# Tuning a minibinder against a bacterial thioesterase

The target is a bacterial thioesterase, possibly a single domain of the full protein.

Target sequence: MTANDLRAVERYLHEHIPLTAHMQVGVDRVDDDGVRLLAPLSPNINHRQTAFGGSAASLATLACWTLIHFRLQRLSFASGIVVRRSTMEYDTPIDSDFAAFCPSPDTDTWSRFTDALTQHDKGRITLTAEVLCHDISTARFQGEFVALRHSG

Starting minibinder, 89 residues: SMNVSMKEALERLQEAAERYLEDRSEENRKQAIYWYEALLAQAKDPRLKEYVANQAEAVKFELPPEFYVEGLELIAERAKKNIAEEEAQ

The two are predicted to dock like this:
């Protein structure tokens, strides 16, 4: 993807999920390996001068959501995607600009998800993400997402 | 917007979308959006409406072609099926 392509994805996120504009979310990569999103510390700071845990969780959730959303868009599924359940494990404080990386699921996991969505207008998929600061993992995310197709 | 048949809207959309894929100018983008909206206005099938609206939005946001190119075939297949059903009535 080009820098202009990454900027277009960033604008898409900011327009459709306004909180992401307030968090100043950037898009570093969207490709076959996964989704990496960026956030600066400044707008996401807590009272202790580290990242607010909710911002870290939101960025991780968004990385996973972004992966699902644009993969489904390639297949022309206009689906509502919600997180049904998620967990965060906070390992160390986030004291600077941070990133979230959602690795792509394996092919079988993805195929089962899209098959369910095709056959039943509903699919579930569990994805993971890592929150990185200085390229070191600082938190781990897991989320179960549900995609629903509009009734036909 | 023009009052055109679904068949005509599909033909013009395929031409405009191909032109935009070859040259991502603002003029070609506006023409692609116009014909996506024209097809959307003629679509009665909720699934076709989904496909068309989704791609119109991708073009509006200048998303990379890899995010929607595969779906152009799905739009064509679904629209042709709907056209055939209408002609059989």
């Amino acid at each position: 993807m080009t820098a202009n392509d990454l900027r277009a994805v960033e604008r898409y996120l900011h327009e459709h999920i306004p909180l992401t504009a307030h968090m100043q979310v950037g898009v570093d990569r969207v490709d076959d390996d996964g989704v990496r999103l960026l956030a600066p510390l400044s707008p996401n700071i807590n009272h202790r001068q580290t990242a607010f845990g909710g911002s870290a969780a939101s960025l991780a959730t968004l990385a996973c959501w972004t992966l699902i959303h644009f993969r489904l868009q390639r297949l022309s599924f206009a689906s509502g995607i919600v997180v049904r359940r998620s967990t965060m494990e906070y390992d160390t404080p986030i004291d600077s600009d941070f990133a979230a990386f959602c690795p792509s699921p394996d092919t079988d996991t993805w195929s089962r998800f899209t098959d369910a969505l095709t056959q039943h207008d509903k699919g579930r998929i569990t994805l993971t993400a890592e929150v990185l600061c200085h390229d070191i993992s600082t938190a781990r995310f897991q989320g179960e997402f549900v995609a629903l197709r509009h009734s036909g | 917007s023009m009052n055109v048949s679904m068949k005509e809207a599909l033909e013009r959309l395929q031409e405009a979308a191909e032109r935009y894929l070859e040259d991502r100018s603002e003029e070609n983008r506006k023409q692609a959006i116009y014909w996506y909206e024209a097809l959307l206005a003629q679509a009665k099938d909720p699934r076709l409406k989904e496909y068309v609206a989704n791609q119109a939005e991708a073009v509006k946001f200048e998303l990379p072609p890899e995010f929607y190119v595969e779906g152009l075939e799905l739009i064509a297949e679904r629209a042709k099926k709907n056209i055939a059903e209408e002609e059989a009535q």

The target's site includes helical residues such as D5, Y12, H16, F70, Q73 and R74, loop residues S76 to A78, and R149 on a strand. The binder faces it mainly with helices 3 and 4 and the loop between them.

All structures here are computed, and the binding outcomes are derived from them rather than measured. Each mutant is compared with the baseline, the best design so far. Mutations are always in the binder.

## 1. L21I, F61S, Y68F

Problem: Is binding preserved with L21I, F61S and Y68F?

Solution: It is predicted to improve, and this mutant becomes the baseline. On helix 3, F61 lies against target R11, Y12, E15 and H16, whereas serine keeps only Y12. A small polar residue may suit this partly charged patch. Binder E50 also gains a salt bridge to target R149. Positions 21 and 68 make no lasting target contact, but may share the credit.

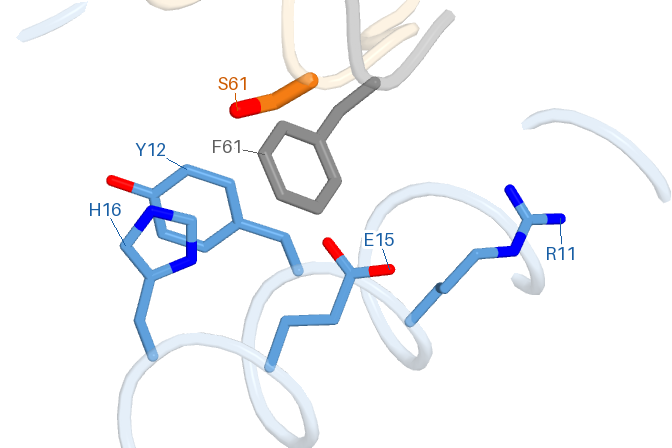
F61S near target R11, Y12, E15 and H16, with the old side chain gray, the new one orange and target residues blue. Each close-up shows one of several predicted models, with close polar atoms joined by dashes; some don't hold up in repeat predictions, and the text doesn't count them.

## 2. Q55K, E66Y

Problem: How do Q55K and E66Y change affinity?

Solution: They probably lower it sharply, and no reliable pose emerges. Q55 on helix 3 hydrogen-bonds to target S76, while E66 on helix 4 pairs with target R74, close to the acidic D5. Removing an acid and adding a lysine may be unfavorable near that arginine.

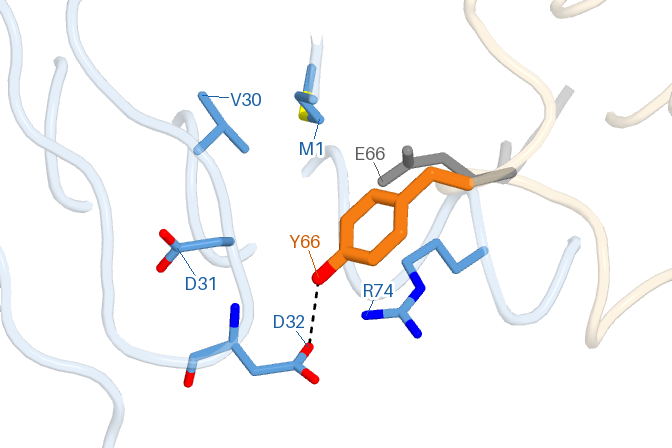
E66Y with target M1, V30, D31, D32 and R74.

## 3. E57H, E70M

Problem: Do E57H and E70M improve complementarity at the interface?

Solution: No, predicted binding worsens greatly. On helix 3, E57 hydrogen-bonds to target H16. Histidine rests against H16 but bonds to target Y12 instead. Binder position 70, on helix 4, only grazes the target with either side chain. Packing may be a poor substitute for the carboxylate's bond.

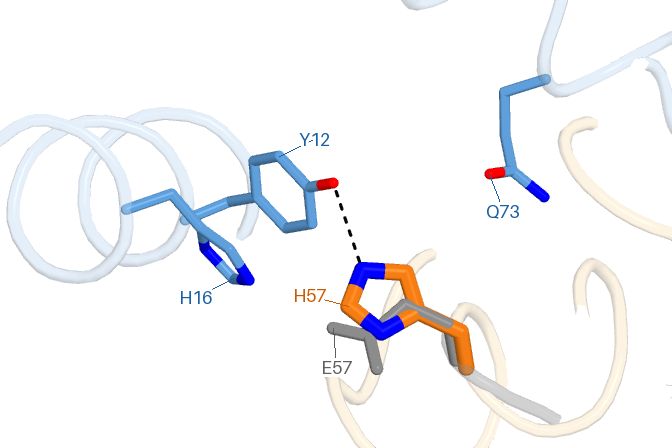
E57H with target Y12, H16 and Q73.

## 4. Y51V, E66R, G71L

Problem: Should we worry about binding with Y51V, E66R and G71L?

Solution: Yes, it is predicted to be far worse, and the binder's placement becomes uncertain. Valine removes the helix 3 ring that rests on target S76. Arginine reverses a charge paired with target R74, and leucine adds bulk where helix 4 skims target R74 and S76. Any of these could be responsible.

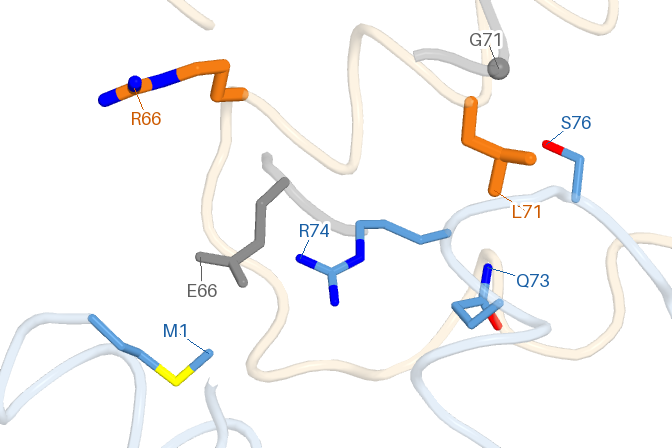
E66R and G71L, overlaid on the baseline pose, with target M1, Q73, R74 and S76.

## 5. E50S, F67S

Problem: Predict the consequence of E50S and F67S for target engagement.

Solution: Engagement is probably much weaker, with no dependable pose. E50 on helix 3 bonds to target R149 and the backbone of A78. F67 on helix 4 nestles against target M1, F70 and Q73. Serine seems too short for either role.

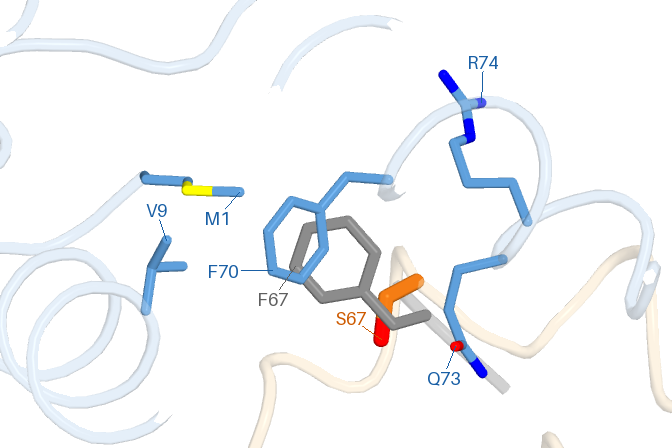
F67S with target M1, V9, F70, Q73 and R74.

## 6. R47K, Q55E, A58G

Problem: Is binding preserved with R47K, Q55E and A58G?

Solution: No, it is predicted to fall steeply, and the pose is unresolved. On helix 3, R47 forms a salt bridge with target D121 and lies against target R149. Q55 bonds to target S76, and A58 brushes target Q73. Lysine lacks arginine's flat tip, glutamate adds charge, and glycine may loosen the helix.

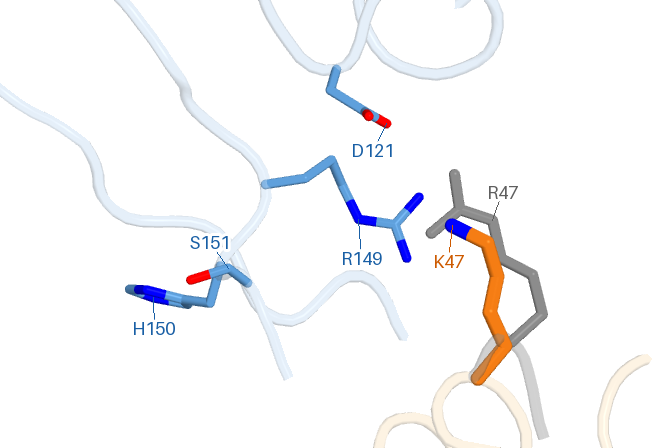
R47K with target D121, R149, H150 and S151.

## 7. P46S, E50W, E57V

Problem: How do P46S, E50W and E57V change affinity?

Solution: They probably reduce it greatly. Early in helix 3, serine gives up proline's contact with target G152. Tryptophan spreads over target F77 to S79 and H150, but forfeits the R149 salt bridge. Valine touches target Y12 and H16 without a hydrogen bond. Binder R24 and R47 lose their salt bridges too, so greasy contact apparently fails to replace the polar pairings.

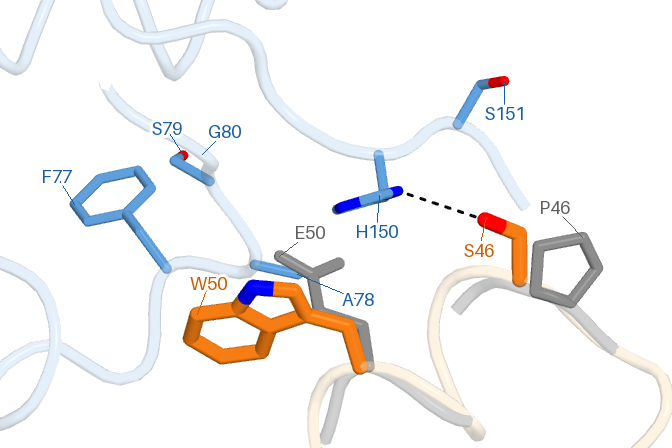
E50W and P46S, with the baseline binder overlaid on the new pose, near target F77 to G80, H150 and S151.

## 8. Y51F, A58L

Problem: Do Y51F and A58L improve complementarity?

Solution: No, computed binding is far worse. F51 still rests on target S76, and L58 presses on target Q73, which alanine only brushed. Backbone hydrogen bonds from binder N54 and F67 to Q73 disappear, as does the salt bridge from binder E66 to target R74. Leucine may crowd Q73, though the missing hydroxyl could also matter.

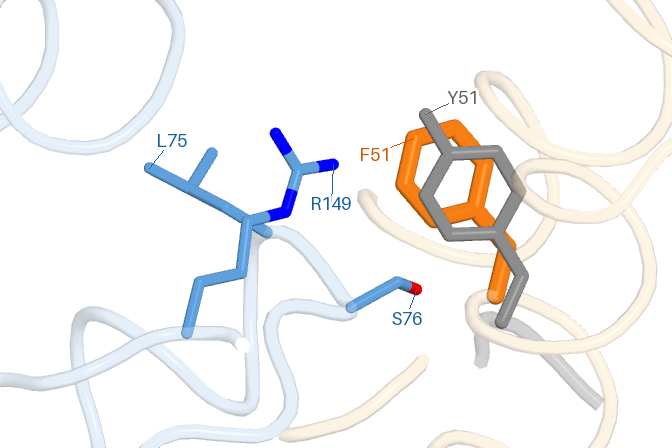
Y51F with target L75, S76 and R149.

## 9. E57D, E70D, G71A

Problem: Are E57D, E70D and G71A a concern for binding?

Solution: Yes, it is predicted to worsen greatly. D57 keeps the charge but loses the bond to target H16, presumably through shorter reach. Binder positions 70 and 71 remain marginal contacts, while binder N54 loses hydrogen bonds to target Q73 and F77.

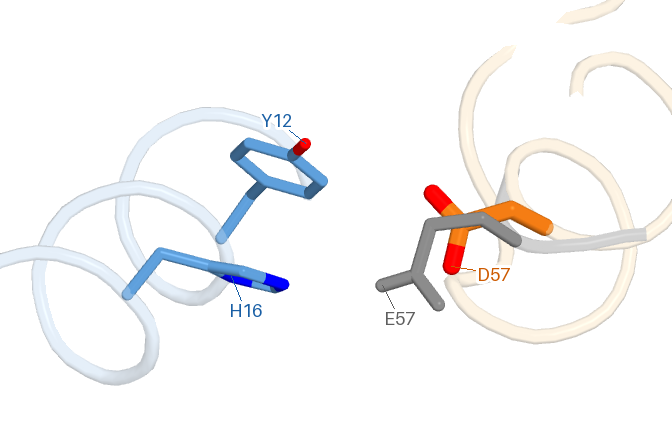
E57D with target Y12 and H16.

## 10. Y36L, Q55A

Problem: Predict the effect of Y36L and Q55A on engagement.

Solution: Engagement is probably stronger, and this becomes the baseline. Alanine abandons the hydrogen bond to target S76, while position 36 on helix 2 has no lasting target contact either way. Binder N54 trades a bond to the target's F77 backbone for one to its Q73 backbone. The contacts do not clearly explain the gain, though alanine may steady helix 3.

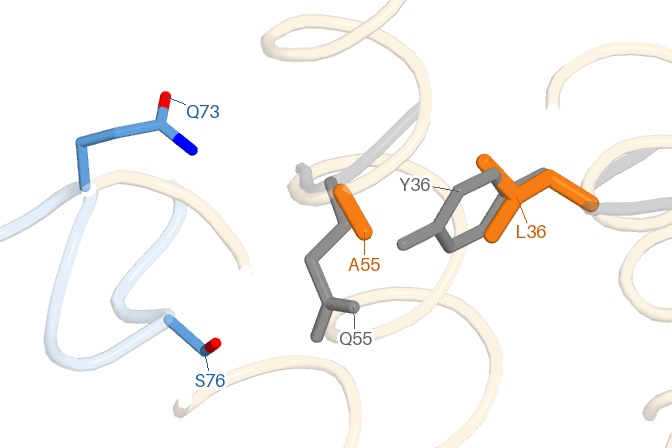
Q55A and Y36L, with target Q73 and S76.

## 11. R47K, L63M, F67T

Problem: Is binding preserved with R47K, L63M and F67T?

Solution: No, predicted binding drops sharply, leaving no trustworthy pose. L63, in the connecting loop, covers target V9, Y12 and F70, and F67 shares this hydrophobic patch. Flexible methionine and small threonine may cover it poorly, while lysine puts the pairing with target D121 at risk.

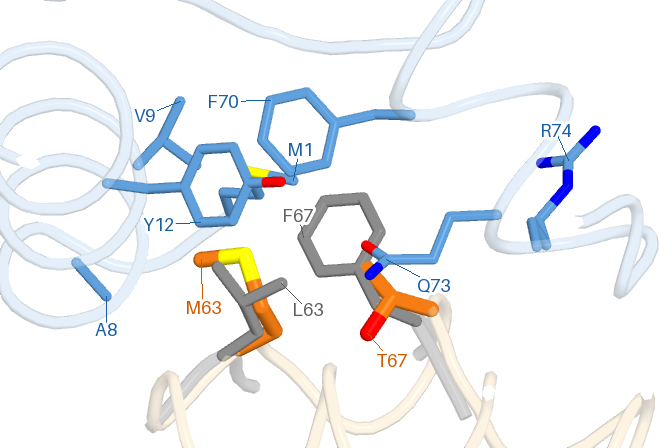
L63M and F67T with target M1, A8, V9, Y12, F70, Q73 and R74.

## 12. M2P, N3G, R47K

Problem: How do M2P, N3G and R47K change affinity?

Solution: They probably lower it. Positions 2 and 3, in the opening loop, make no steady target contact. K47 loses both the salt bridge to target D121 and the packing on target R149, yet stays near R149's like charge. That makes R47K the likeliest cause, although it is not tested alone.

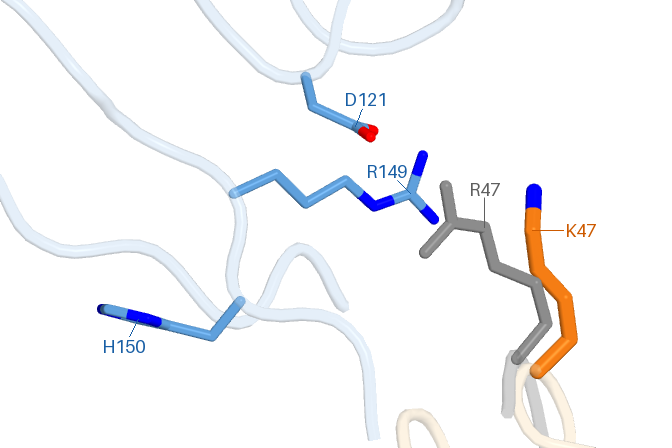
R47K with target D121, R149 and H150.

## 13. E57D, G71A, K81R

Problem: Do E57D, G71A and K81R improve complementarity?

Solution: No, modelled binding is much worse. D57 bonds to target Y12 instead of H16. A71 makes a backbone hydrogen bond to target S76, but binder Y51 loses its contact there. Position 81 on helix 4 has no lasting target contact. The shorter acid or the added methyl may shift the fit.

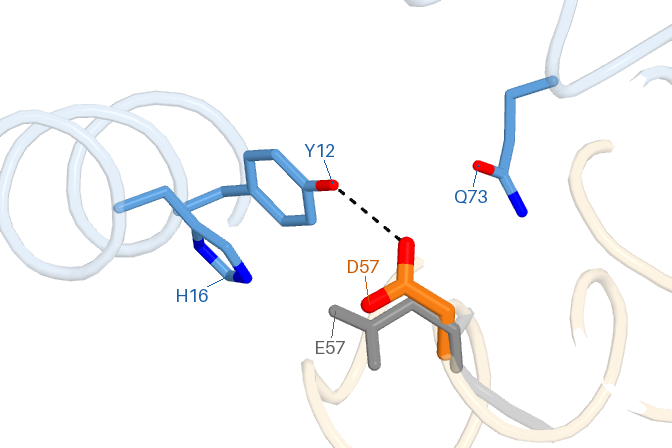
E57D with target Y12, H16 and Q73.

## 14. R24Q, A56L, E66Q

Problem: Should we worry about binding with R24Q, A56L and E66Q?

Solution: No, they are predicted to enhance it, and this becomes the baseline. Loop residue 24 gives up its salt bridge to target D5. Q66 now hydrogen-bonds to D5, whereas E66 only grazed target M1 and R74 in the previous baseline. An amide can donate a bond to an acid that glutamate would repel, which may explain the gain. L56 on helix 3 makes no steady target contact but could help indirectly.

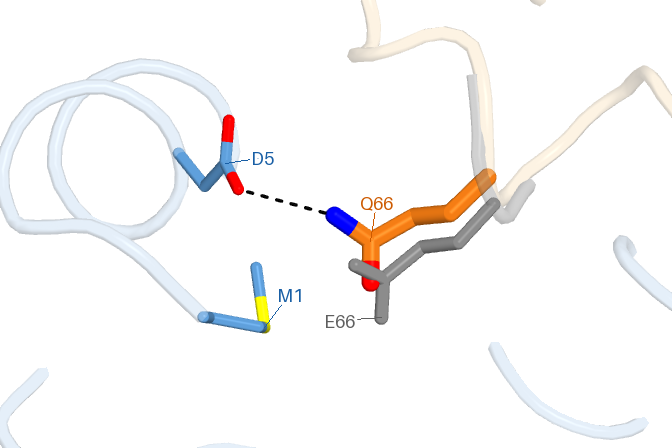
E66Q with target M1 and D5.

## 15. F67T, G71S

Problem: Predict the consequence of F67T and G71S for engagement.

Solution: Engagement is probably far weaker. Threonine merely skims the target, surrendering the ring's packing on M1, V9, F70 and R74. S71 gains a hydrogen bond to target S76, but binder E57 loses its bond to target H16. The new polar contact seems insufficient compensation.

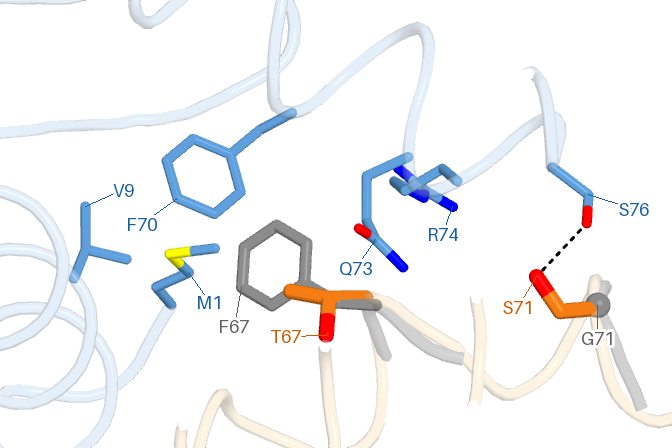
F67T and G71S with target M1, V9, F70, Q73, R74 and S76.

## 16. E50V, N54W, E70W

Problem: Is binding preserved with E50V, N54W and E70W?

Solution: No, it is predicted to be greatly reduced, with no settled pose. In the baseline, binder E50 and E70 form salt bridges with target R149 and R74 respectively, and N54 on helix 3 hydrogen-bonds to target Q73. Valine and tryptophan cannot form salt bridges, and a bulky ring at 54 may not fit.

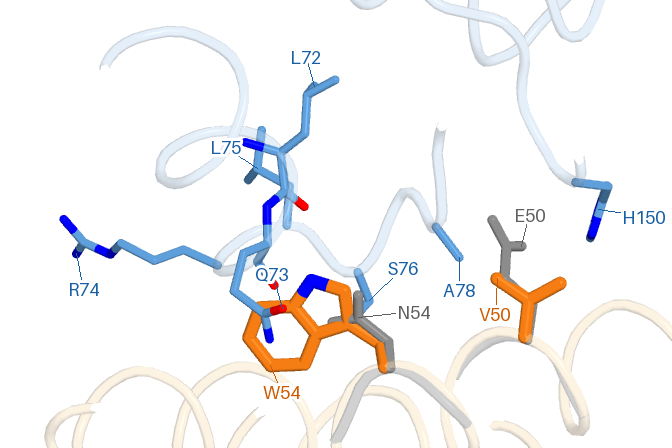
N54W and E50V, overlaid on the baseline pose, with target L72 to S76, A78 and H150.

## What this target wants

The best design is mutant 14, which carries L21I, R24Q, Y36L, Q55A, A56L, F61S, E66Q and Y68F. Its predicted binding is far better than the start's, and its modelled interface is confident.

Final sequence: SMNVSMKEALERLQEAAERYIEDQSEENRKQAIYWLEALLAQAKDPRLKEYVANALEAVKSELPPQFFVEGLELIAERAKKNIAEEEAQ

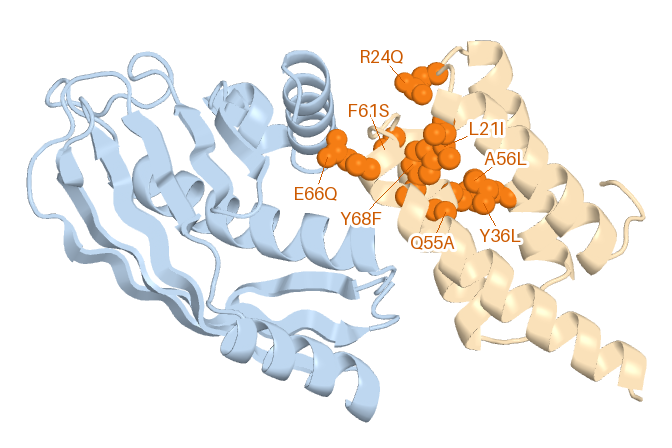
The final complex, with the target pale blue, the binder pale orange and side chains that differ from the start as orange spheres.

Because mutations come in groups, each position's role is an inference. On helix 3, the predictions favor glutamate at 50 for target R149 and A78, asparagine at 54 for target Q73, and glutamate at 57 to reach target H16. They also favor arginine at 47 against target R149 and tyrosine at 51 against target S76. Small residues serve at 55, 58 and 61.

Further along, they favor binder L63 and F67 over the hydrophobic patch around target F70, with binder P64 against target D5 and A8. Glutamine at 66 suits target D5, glutamate at 70 suits target R74, and glycine at 71 leaves room near target S76.

The predictions argue against shrinking F67, shortening E57, swapping R47 for lysine, enlarging A58 or G71, and trading the polar anchors for hydrophobic bulk.